# Substitutions in a minibinder against pyrroline-5-carboxylate reductase

The starting design was a helical minibinder of 94 residues, set against a helical surface of pyrroline-5-carboxylate reductase from Methylobacteriaceae. All structures and binding effects described here were computed, not measured.

Target sequence: MSEFADLIARAVNPSMTREARESVYGVVKEAVQRLQTRDGMEPDDPRIALQQHLVEETIRDVEADIARFTSLEKLERAHAAQVADEAAAARRR

Starting binder sequence: SREAFRRFLANPEAFEAYQRLRRALVAYLRTGEITPRLRREVRRFAAIVEDPDEDLYDLLMHARWLVNNPGSDPEEARLAFAALLRRLEELAAA

Structure prediction before any mutation:
């Protein structure tokens, strides 16, 4: 499972659209299903649900990291612009 | 979009979730404390919101991260939760 976490983390980044990232997650989920079939897991095998949960948890963590990075960049830029505008206004007074 | 968000809020249960989150964010801005109430309302709203634009999506997911990581930088949290509240109110207005 950690090998899929590493794969996901390297395959997505903040420059990708949400649609592109969802496509990567779809590919990973399909790969996990193929490995479950290869390993002979029957549909009611409890390992299937566990593996699906771990993949979903990884995706949520990666999405949160990307969203945090993107959001912080925008917030810091907006804050710096506000400070610059206030400084310019103060100089005109 | 603003139209999509207003359509989402036309559902009474969605509007109630929005109001609960808004009130929790206002309380946070007064106290500076990430409470179990704020965590619950952020997670609930993030799970039910429909078709958020990229800005709202990023702000909601960032807020979700913050409520799950309460030891993070308090200035980061203050900026992010204030921006989320502001964006929600912008989208809810005509």
């Amino acid at each position: 499972m950690s090998e899929f976490a590493d794969l996901i983390a390297r395959a997505v980044n903040p420059s990708m659209t949400r649609e592109a990232r969802e496509s990567v997650y779809g590919v990973v989920k399909e790969a996990v299903q193929r490995l479950q079939t290869r390993d002979g897991m029957e549909p009611d095998d409890p390992r299937i649900a566990l593996q699906q949960h771990l993949v979903e948890e990884t995706i949520r963590d990666v999405e949160a990291d990307i969203a945090r990075f993107t959001s912080l960049e925008k917030l810091e830029r907006a804050h710096a612009a506000q400070v610059a505008d206030e400084a310019a206004a103060a100089r005109r007074r | 979009s603003r139209e999509a968000f207003r359509r989402f809020l036309a559902n009474p249960e969605a509007f109630e979730a929005y109001q609960r989150l808004r009130r929790a964010l206002v309380a946070y801005l007064r106290t500076g404390e990430i409470t179990p109430r704020l965590r619950r309302e952020v997670r609930r709203f993030a799970a039910i919101v429909e078709d958020p634009d990229e800005d709202l999506y990023d702000l909601l997911m960032h807020a979700r991260w913050l409520v799950n990581n309460p030891g993070s930088d308090p200035e980061e949290a203050r900026l992010a939760f204030a921006a989320l509240l502001r964006r929600l109110e912008e989208l809810a207005a005509a």

The binder's fourth helix supplied most of the interface. Tyr57 lay against target Arg18 and hydrogen-bonded to target Glu63, while His62 nestled among target Arg68, Ser71 and Leu72, hydrogen-bonding to the serine. Met61 met target Ala67, and Trp65 covered target Ala64 and Arg68. Asp55 and Asp58 formed salt bridges with target Lys74, and Arg64 stood near the like charge of target Arg60.

Outside this helix, the backbone of loop residue Pro52 hydrogen-bonded to target Arg18, and Glu76 in helix 5 paired with target Arg68. Throughout, residues belong to the binder unless assigned to the target, and the reference is the best design at that point.

## Phenylalanine in place of His62

All told, the variant with phenylalanine in place of His62 was predicted to bind the target more weakly. It could not be placed reliably on the target. Phenylalanine offers a ring but cannot reproduce histidine's hydrogen bond to target Ser71, a plausible reason for the loss. The starting design remained the reference.

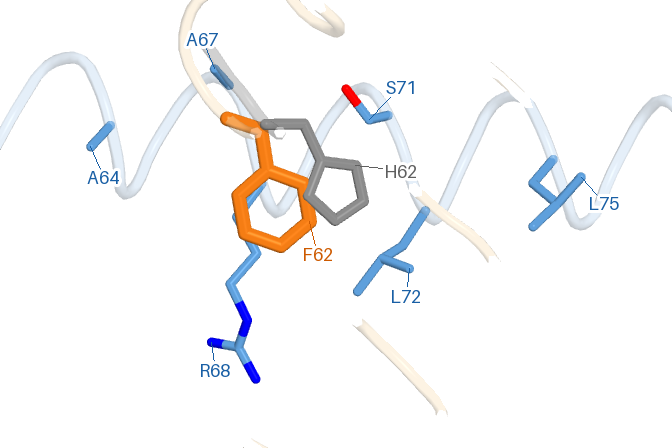
Phenylalanine (orange) in place of His62 (gray), with target Arg68, Ser71 and Leu72 among the residues in blue. Dashes in these pictures mark polar contacts in a single prediction; the text goes by what most predictions agree on, which may be fewer bonds.

## Arginine in place of Ala47

With arginine engineered in place of Ala47, the target was expected to find the binder a far tighter partner. Alanine, in helix 3, had made no lasting contact, whereas arginine reached target Arg60. Since both are positive, the benefit probably came from packing and from adjustments elsewhere: Arg43 gained a salt bridge to target Glu57, Tyr57 settled against target Glu63, and Leu59 met target Leu75. Asp55 lost its bridge to target Lys74, and Asp58 left target Thr70. This candidate became the reference.

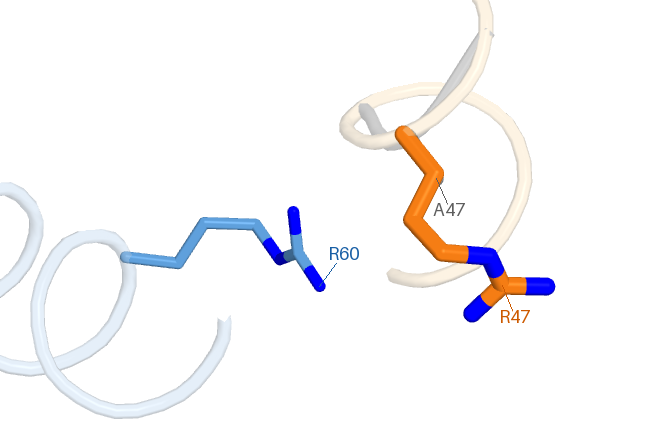
Arginine in place of Ala47 beside target Arg60, with the old binder laid onto the new pose.

## Leucine in place of Arg64, valine in place of Ala80

Engineered into the reference, leucine in place of Arg64 and valine in place of Ala80 loosened predicted binding. In the reference, Arg64 bridged target Glu57 and Asp61; leucine merely rested on target Ala64. Position 80, in helix 5, grazed target Leu75 either way, while Leu59 and Met61 lost packing. The missing salt bridges were the likeliest cause, although neither substitution was tested alone.

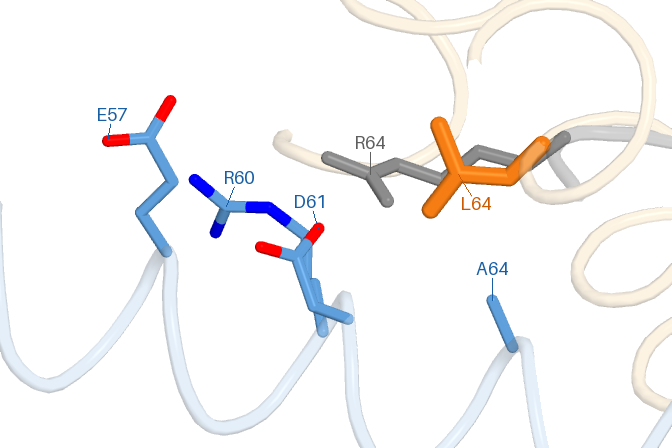
Leucine in place of Arg64, with target Glu57, Arg60, Asp61 and Ala64.

## Tryptophan in place of Tyr57, lysine in place of Ala80

For the binder carrying tryptophan in place of Tyr57 and lysine in place of Ala80, the modelled association was strongly disfavored relative to the reference. No dependable complex emerged. The larger ring may have fitted poorly between target Arg18 and Glu63, but a new charge near target Leu75 could also have contributed.

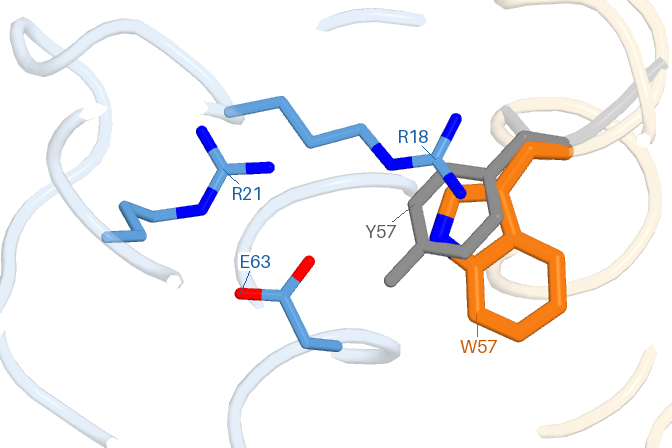
Tryptophan in place of Tyr57, laid onto the earlier pose, with target Arg18, Arg21 and Glu63.

## Glutamate in place of Tyr57

The binder bearing glutamate in place of Tyr57 was computed to engage the target far less tightly than the reference did. Its position was uncertain. Although glutamate might have paired with target Arg18, it removed the aromatic surface and probably set a negative charge against target Glu63, tyrosine's hydrogen-bond partner.

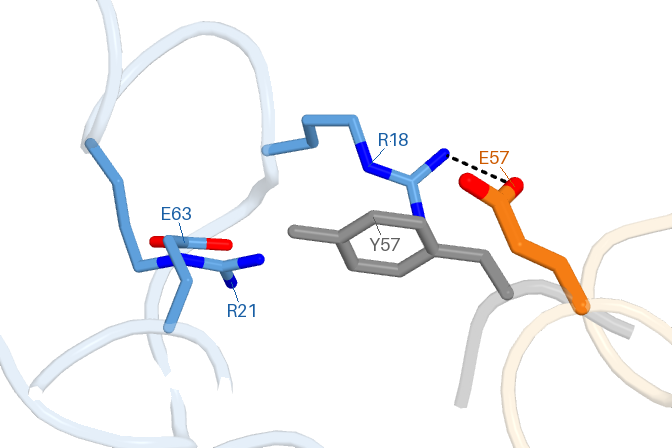
Glutamate in place of Tyr57, with target Arg18, Arg21 and Glu63.

## Serine in place of Glu75

With serine in place of Glu75, the binder appeared in the prediction to bind about as tightly. The glutamate, in helix 5, had only brushed target His79, and serine made no persistent contact, so little seemed to be at stake. The substitution was not kept.

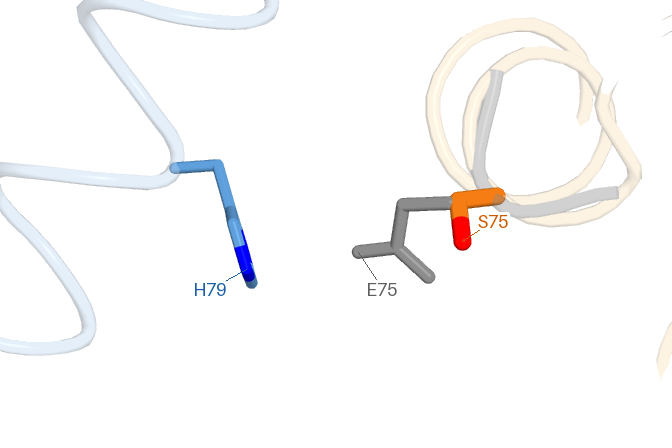
Serine in place of Glu75, with target His79.

## Methionine in place of Asp58, valine in place of His62

Overall, the variant with methionine in place of Asp58 and valine in place of His62 was predicted to bind far more weakly, and its binding mode was unresolved. Methionine cannot form the salt bridge to target Lys74, nor valine the hydrogen bond to target Ser71. Their separate costs remained unknown.

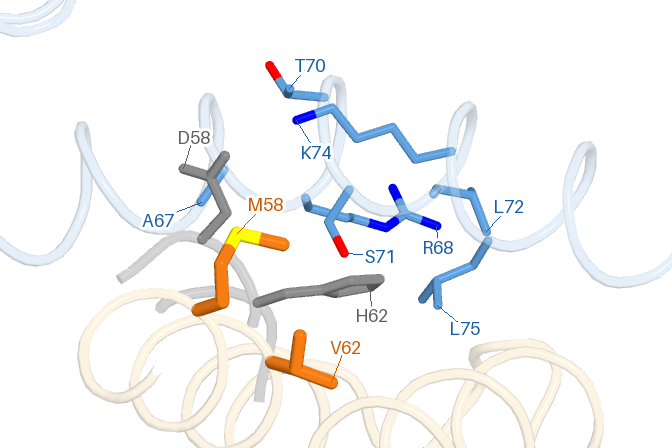
Valine in place of His62 and methionine in place of Asp58, laid onto the earlier pose near target Arg68, Ser71 and Lys74.

## Aspartate in place of Glu54

Given aspartate in place of Glu54, the binder was expected to be a tighter partner for the target. The glutamate, early in helix 4, had leaned on target Arg18, whereas aspartate formed a salt bridge with it. Shortening the side chain by one methylene group apparently positioned the same charge better. This candidate, retaining Arg47, became the reference.

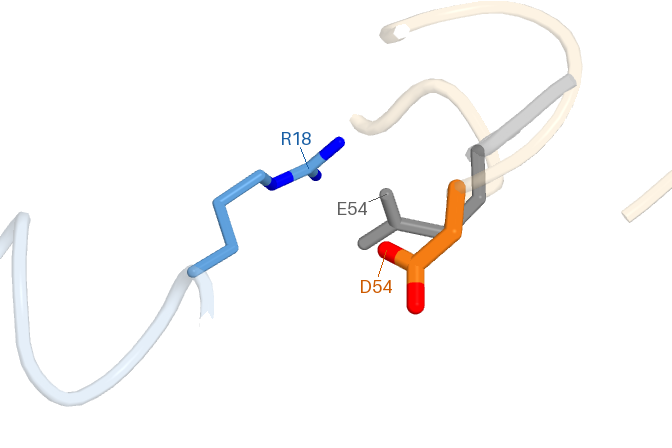
Aspartate in place of Glu54, with target Arg18.

## Tryptophan in place of Met61, glutamine in place of His62

Introduced into the reference, tryptophan in place of Met61 and glutamine in place of His62 greatly loosened computed binding, leaving no trustworthy arrangement. Met61 had lain across target Arg60, Glu63 and Ala64. Tryptophan may have crowded that patch, but removing the histidine ring beside target Ser71 could equally have been responsible.

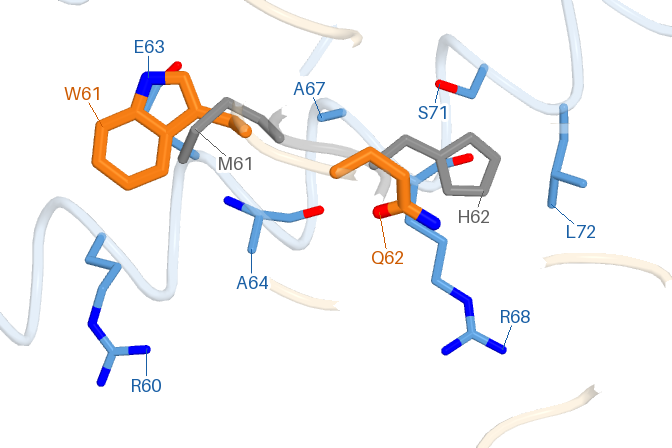
Glutamine in place of His62 and tryptophan in place of Met61, near target Arg60, Glu63, Ala64 and Ser71.

## Isoleucine in place of Leu59

For the binder carrying isoleucine in place of Leu59, predicted association was disfavored relative to the reference. Both residues skimmed target Ser71, and isoleucine also grazed target Leu75, which hardly explained the result. Branching near the backbone may have shifted helix 4: Asp58 gained contact with target Thr70, but Arg43 lost its salt bridge, and Tyr57 and Met61 lost some packing.

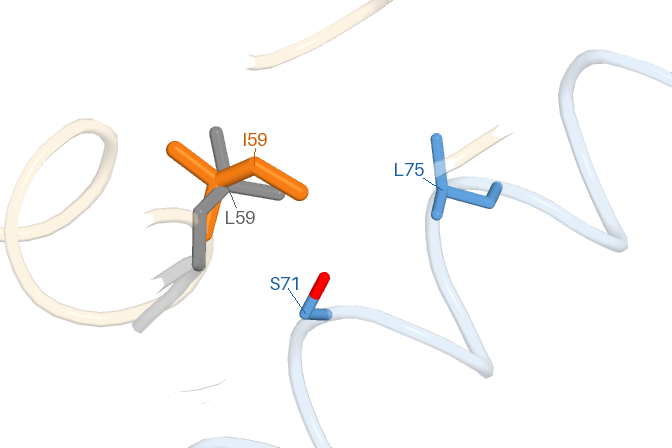
Isoleucine in place of Leu59, with target Ser71 and Leu75.

## Glutamate in place of His62

The binder bearing glutamate in place of His62 was modelled as engaging the target far less tightly, with no well-defined placement. Any attraction to target Arg68 apparently could not replace a ring that both fitted against target Leu72 and hydrogen-bonded to target Ser71.

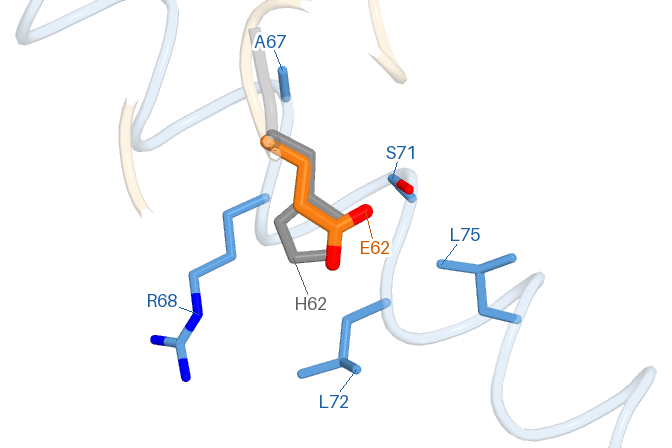
Glutamate in place of His62, laid onto the earlier pose near target Arg68, Ser71 and Leu72.

## Glutamine in place of His62

With glutamine in place of His62, the binder appeared by computation to bind far less tightly and could not be positioned with confidence. Glutamine can form hydrogen bonds, so polarity alone seemed insufficient beside target Ser71, just as a ring alone had been. This substitution was thus enough for a large loss without tryptophan at position 61.

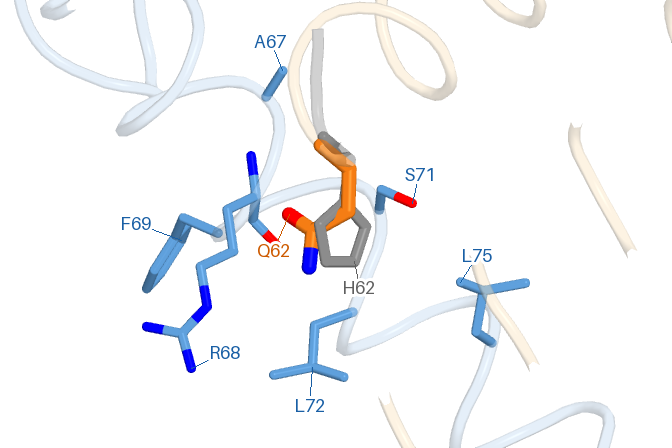
Glutamine in place of His62, laid onto the earlier pose near target Arg68, Ser71 and Leu72.

## Glutamine in place of Arg47

All told, the variant with glutamine in place of Arg47 was predicted to bind more weakly. Glutamine did not maintain the contact with target Arg60. Although Asp58 gained target Thr70, Arg43 lost its bridge to target Glu57, and Tyr57 and Met61 lost some packing, suggesting that Arg47 supported contacts beyond its own.

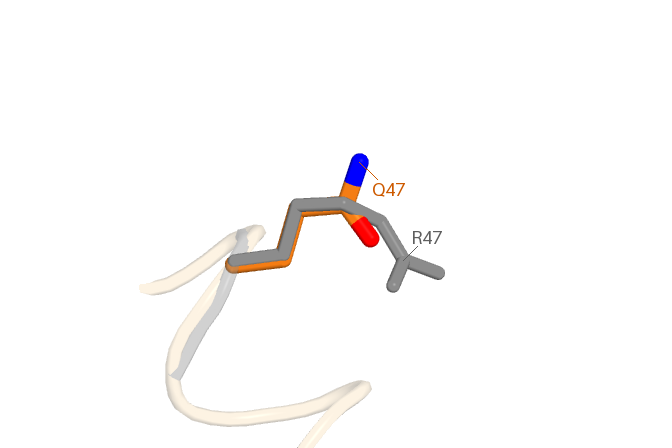
Glutamine in place of Arg47, with the old binder laid onto the new pose and no target residue near enough to draw.

## Leucine in place of Asp54

With leucine engineered in place of Asp54, the target was expected to find the binder a far looser partner. No reliable complex was obtained. Leucine cannot form the salt bridge to target Arg18, and since both acids had been accommodated here, negative charge seemed important.

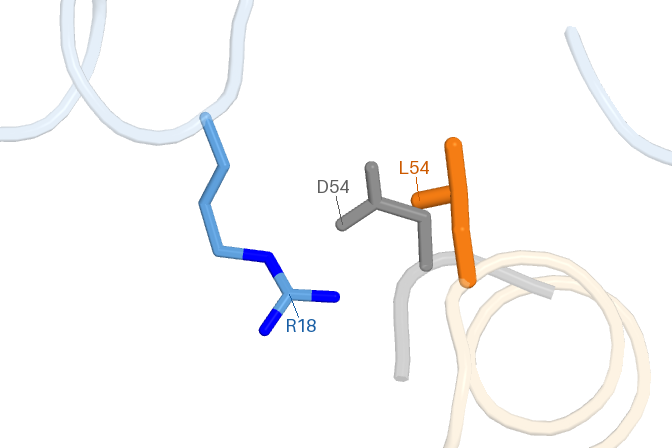
Leucine in place of Asp54, with target Arg18.

## Alanine in place of Arg47

Put back into the reference, alanine in place of Arg47 loosened predicted binding. The contact with target Arg60 disappeared, along with the Arg43 salt bridge and Met61's contacts with target Arg60 and Glu63. The reversal supported the inference that the long arginine steadied this end of the interface.

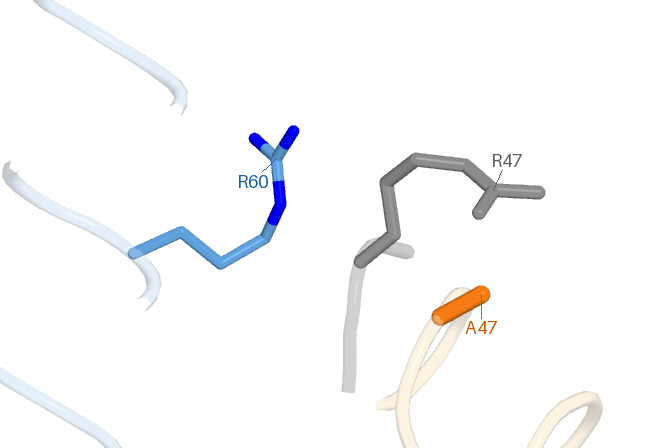
Alanine in place of Arg47, with target Arg60.

## Leucine in place of Arg64, arginine in place of Leu79

For the binder carrying leucine in place of Arg64 and arginine in place of Leu79, computed association was strongly disfavored, and the geometry was uncertain. Leucine could not bridge target Glu57 and Asp61, while arginine replaced a nonpolar helix 5 contact with target His79. Either or both may have mattered.

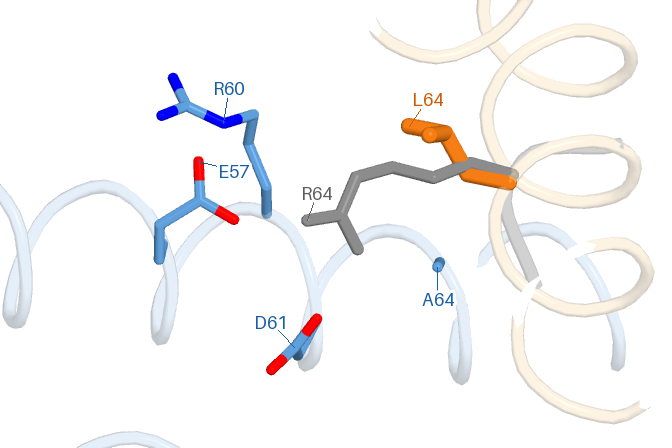
Leucine in place of Arg64, laid onto the earlier pose, with target Glu57, Arg60, Asp61 and Ala64.

## Phenylalanine in place of Met61, arginine in place of Glu75

The binder bearing phenylalanine in place of Met61 and arginine in place of Glu75 was predicted to engage the target more tightly than the reference did. Phenylalanine covered target Arg60, Glu63 and Ala64 as methionine had, but with a flatter, more rigid surface. Position 75 exchanged the hydrogen bond it had by then with target His79 for a salt bridge with target Glu76. Either change could have helped, and both passed into the new reference.

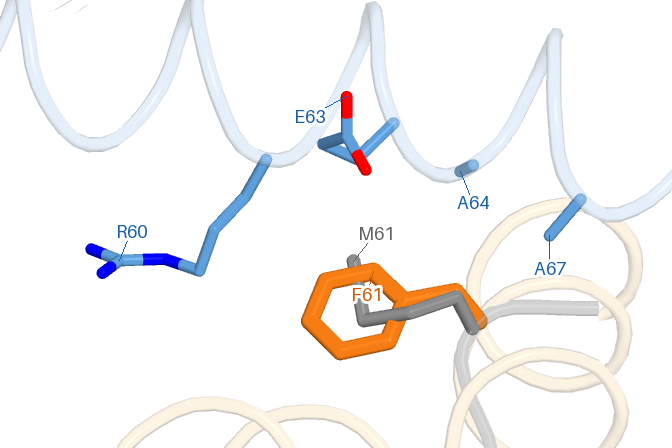
Phenylalanine in place of Met61, with target Arg60, Glu63, Ala64 and Ala67.

## Methionine in place of Arg47, histidine in place of Glu76

With methionine in place of Arg47 and histidine in place of Glu76, the binder appeared in the model to bind far less tightly. Methionine did not hold target Arg60. Histidine stayed against target Leu72 but traded the salt bridge with target Arg68 for a hydrogen bond to the target's own Glu76. Leu79 also left target His79, while Asp58 gained target Thr70. Losses at both ends of the interface may have added up.

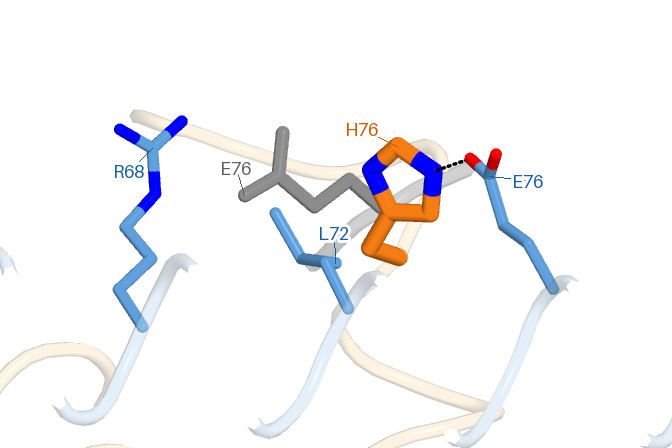
Histidine in place of binder Glu76, with target Arg68, Leu72 and Glu76.

## Glutamate in place of Trp65, glutamine in place of Glu76

Altogether, the variant with glutamate in place of Trp65 and glutamine in place of Glu76 was predicted to bind far more weakly, without a credible placement. Trp65 had spanned target Ala64, Asp65 and Arg68, hydrogen-bonding to the aspartate. Glutamate offered less surface and possibly repelled that aspartate, while glutamine lacked the charge to bridge target Arg68. The two effects were not separated.

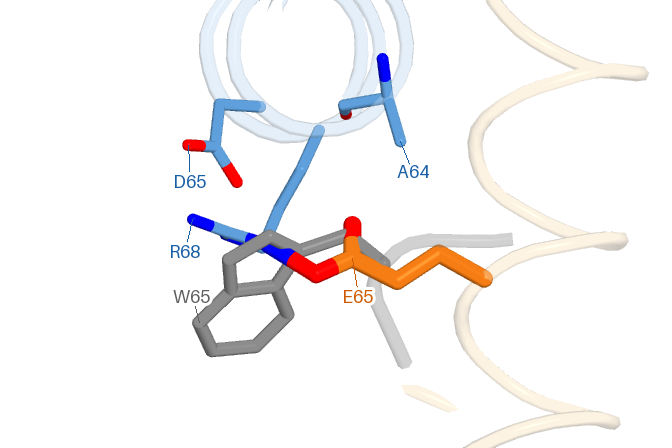
Glutamate in place of Trp65, with target Ala64, Asp65 and Arg68.

## The resulting design

The best design carried arginine in place of Ala47, aspartate in place of Glu54, phenylalanine in place of Met61 and arginine in place of Glu75. It was predicted to bind far better than the starting design, through a confidently modelled interface.

Final binder sequence: SREAFRRFLANPEAFEAYQRLRRALVAYLRTGEITPRLRREVRRFARIVEDPDDDLYDLLFHARWLVNNPGSDPREARLAFAALLRRLEELAAA

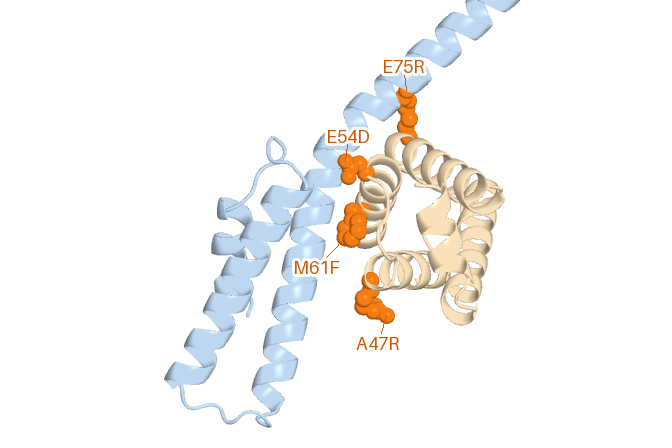
The whole final complex, with the target pale blue, the binder pale orange and side chains that differ from the start as orange spheres.

## What the target wants from a binder

The predictions favored a row of rings on helix 4. The clearest preference was for histidine at 62, which combined a compact ring with a hydrogen bond to target Ser71. Tyr57 and Trp65 likewise joined packing to hydrogen bonding, with target Glu63 and Asp65 respectively, and Phe61 covered the patch between them.

Around this core, the favored design matched charges: Asp54 with target Arg18, Arg43 with target Glu57, Arg64 with target Glu57 and Asp61, Arg75 with target Glu76, and binder Glu76 with target Arg68. Arginine was preferred at 47 despite the like charge of target Arg60, and leucines at 59 and 79 met target Leu75 and His79. Support for Phe61, Arg64, Trp65, Arg75, Glu76 and Leu79 was less direct, since it came from paired substitutions.

The predictions argued against replacing His62 with a purely nonpolar ring or a flexible polar chain, and against glutamate at 57, leucine at 54, isoleucine at 59 and shorter, neutral side chains at 47.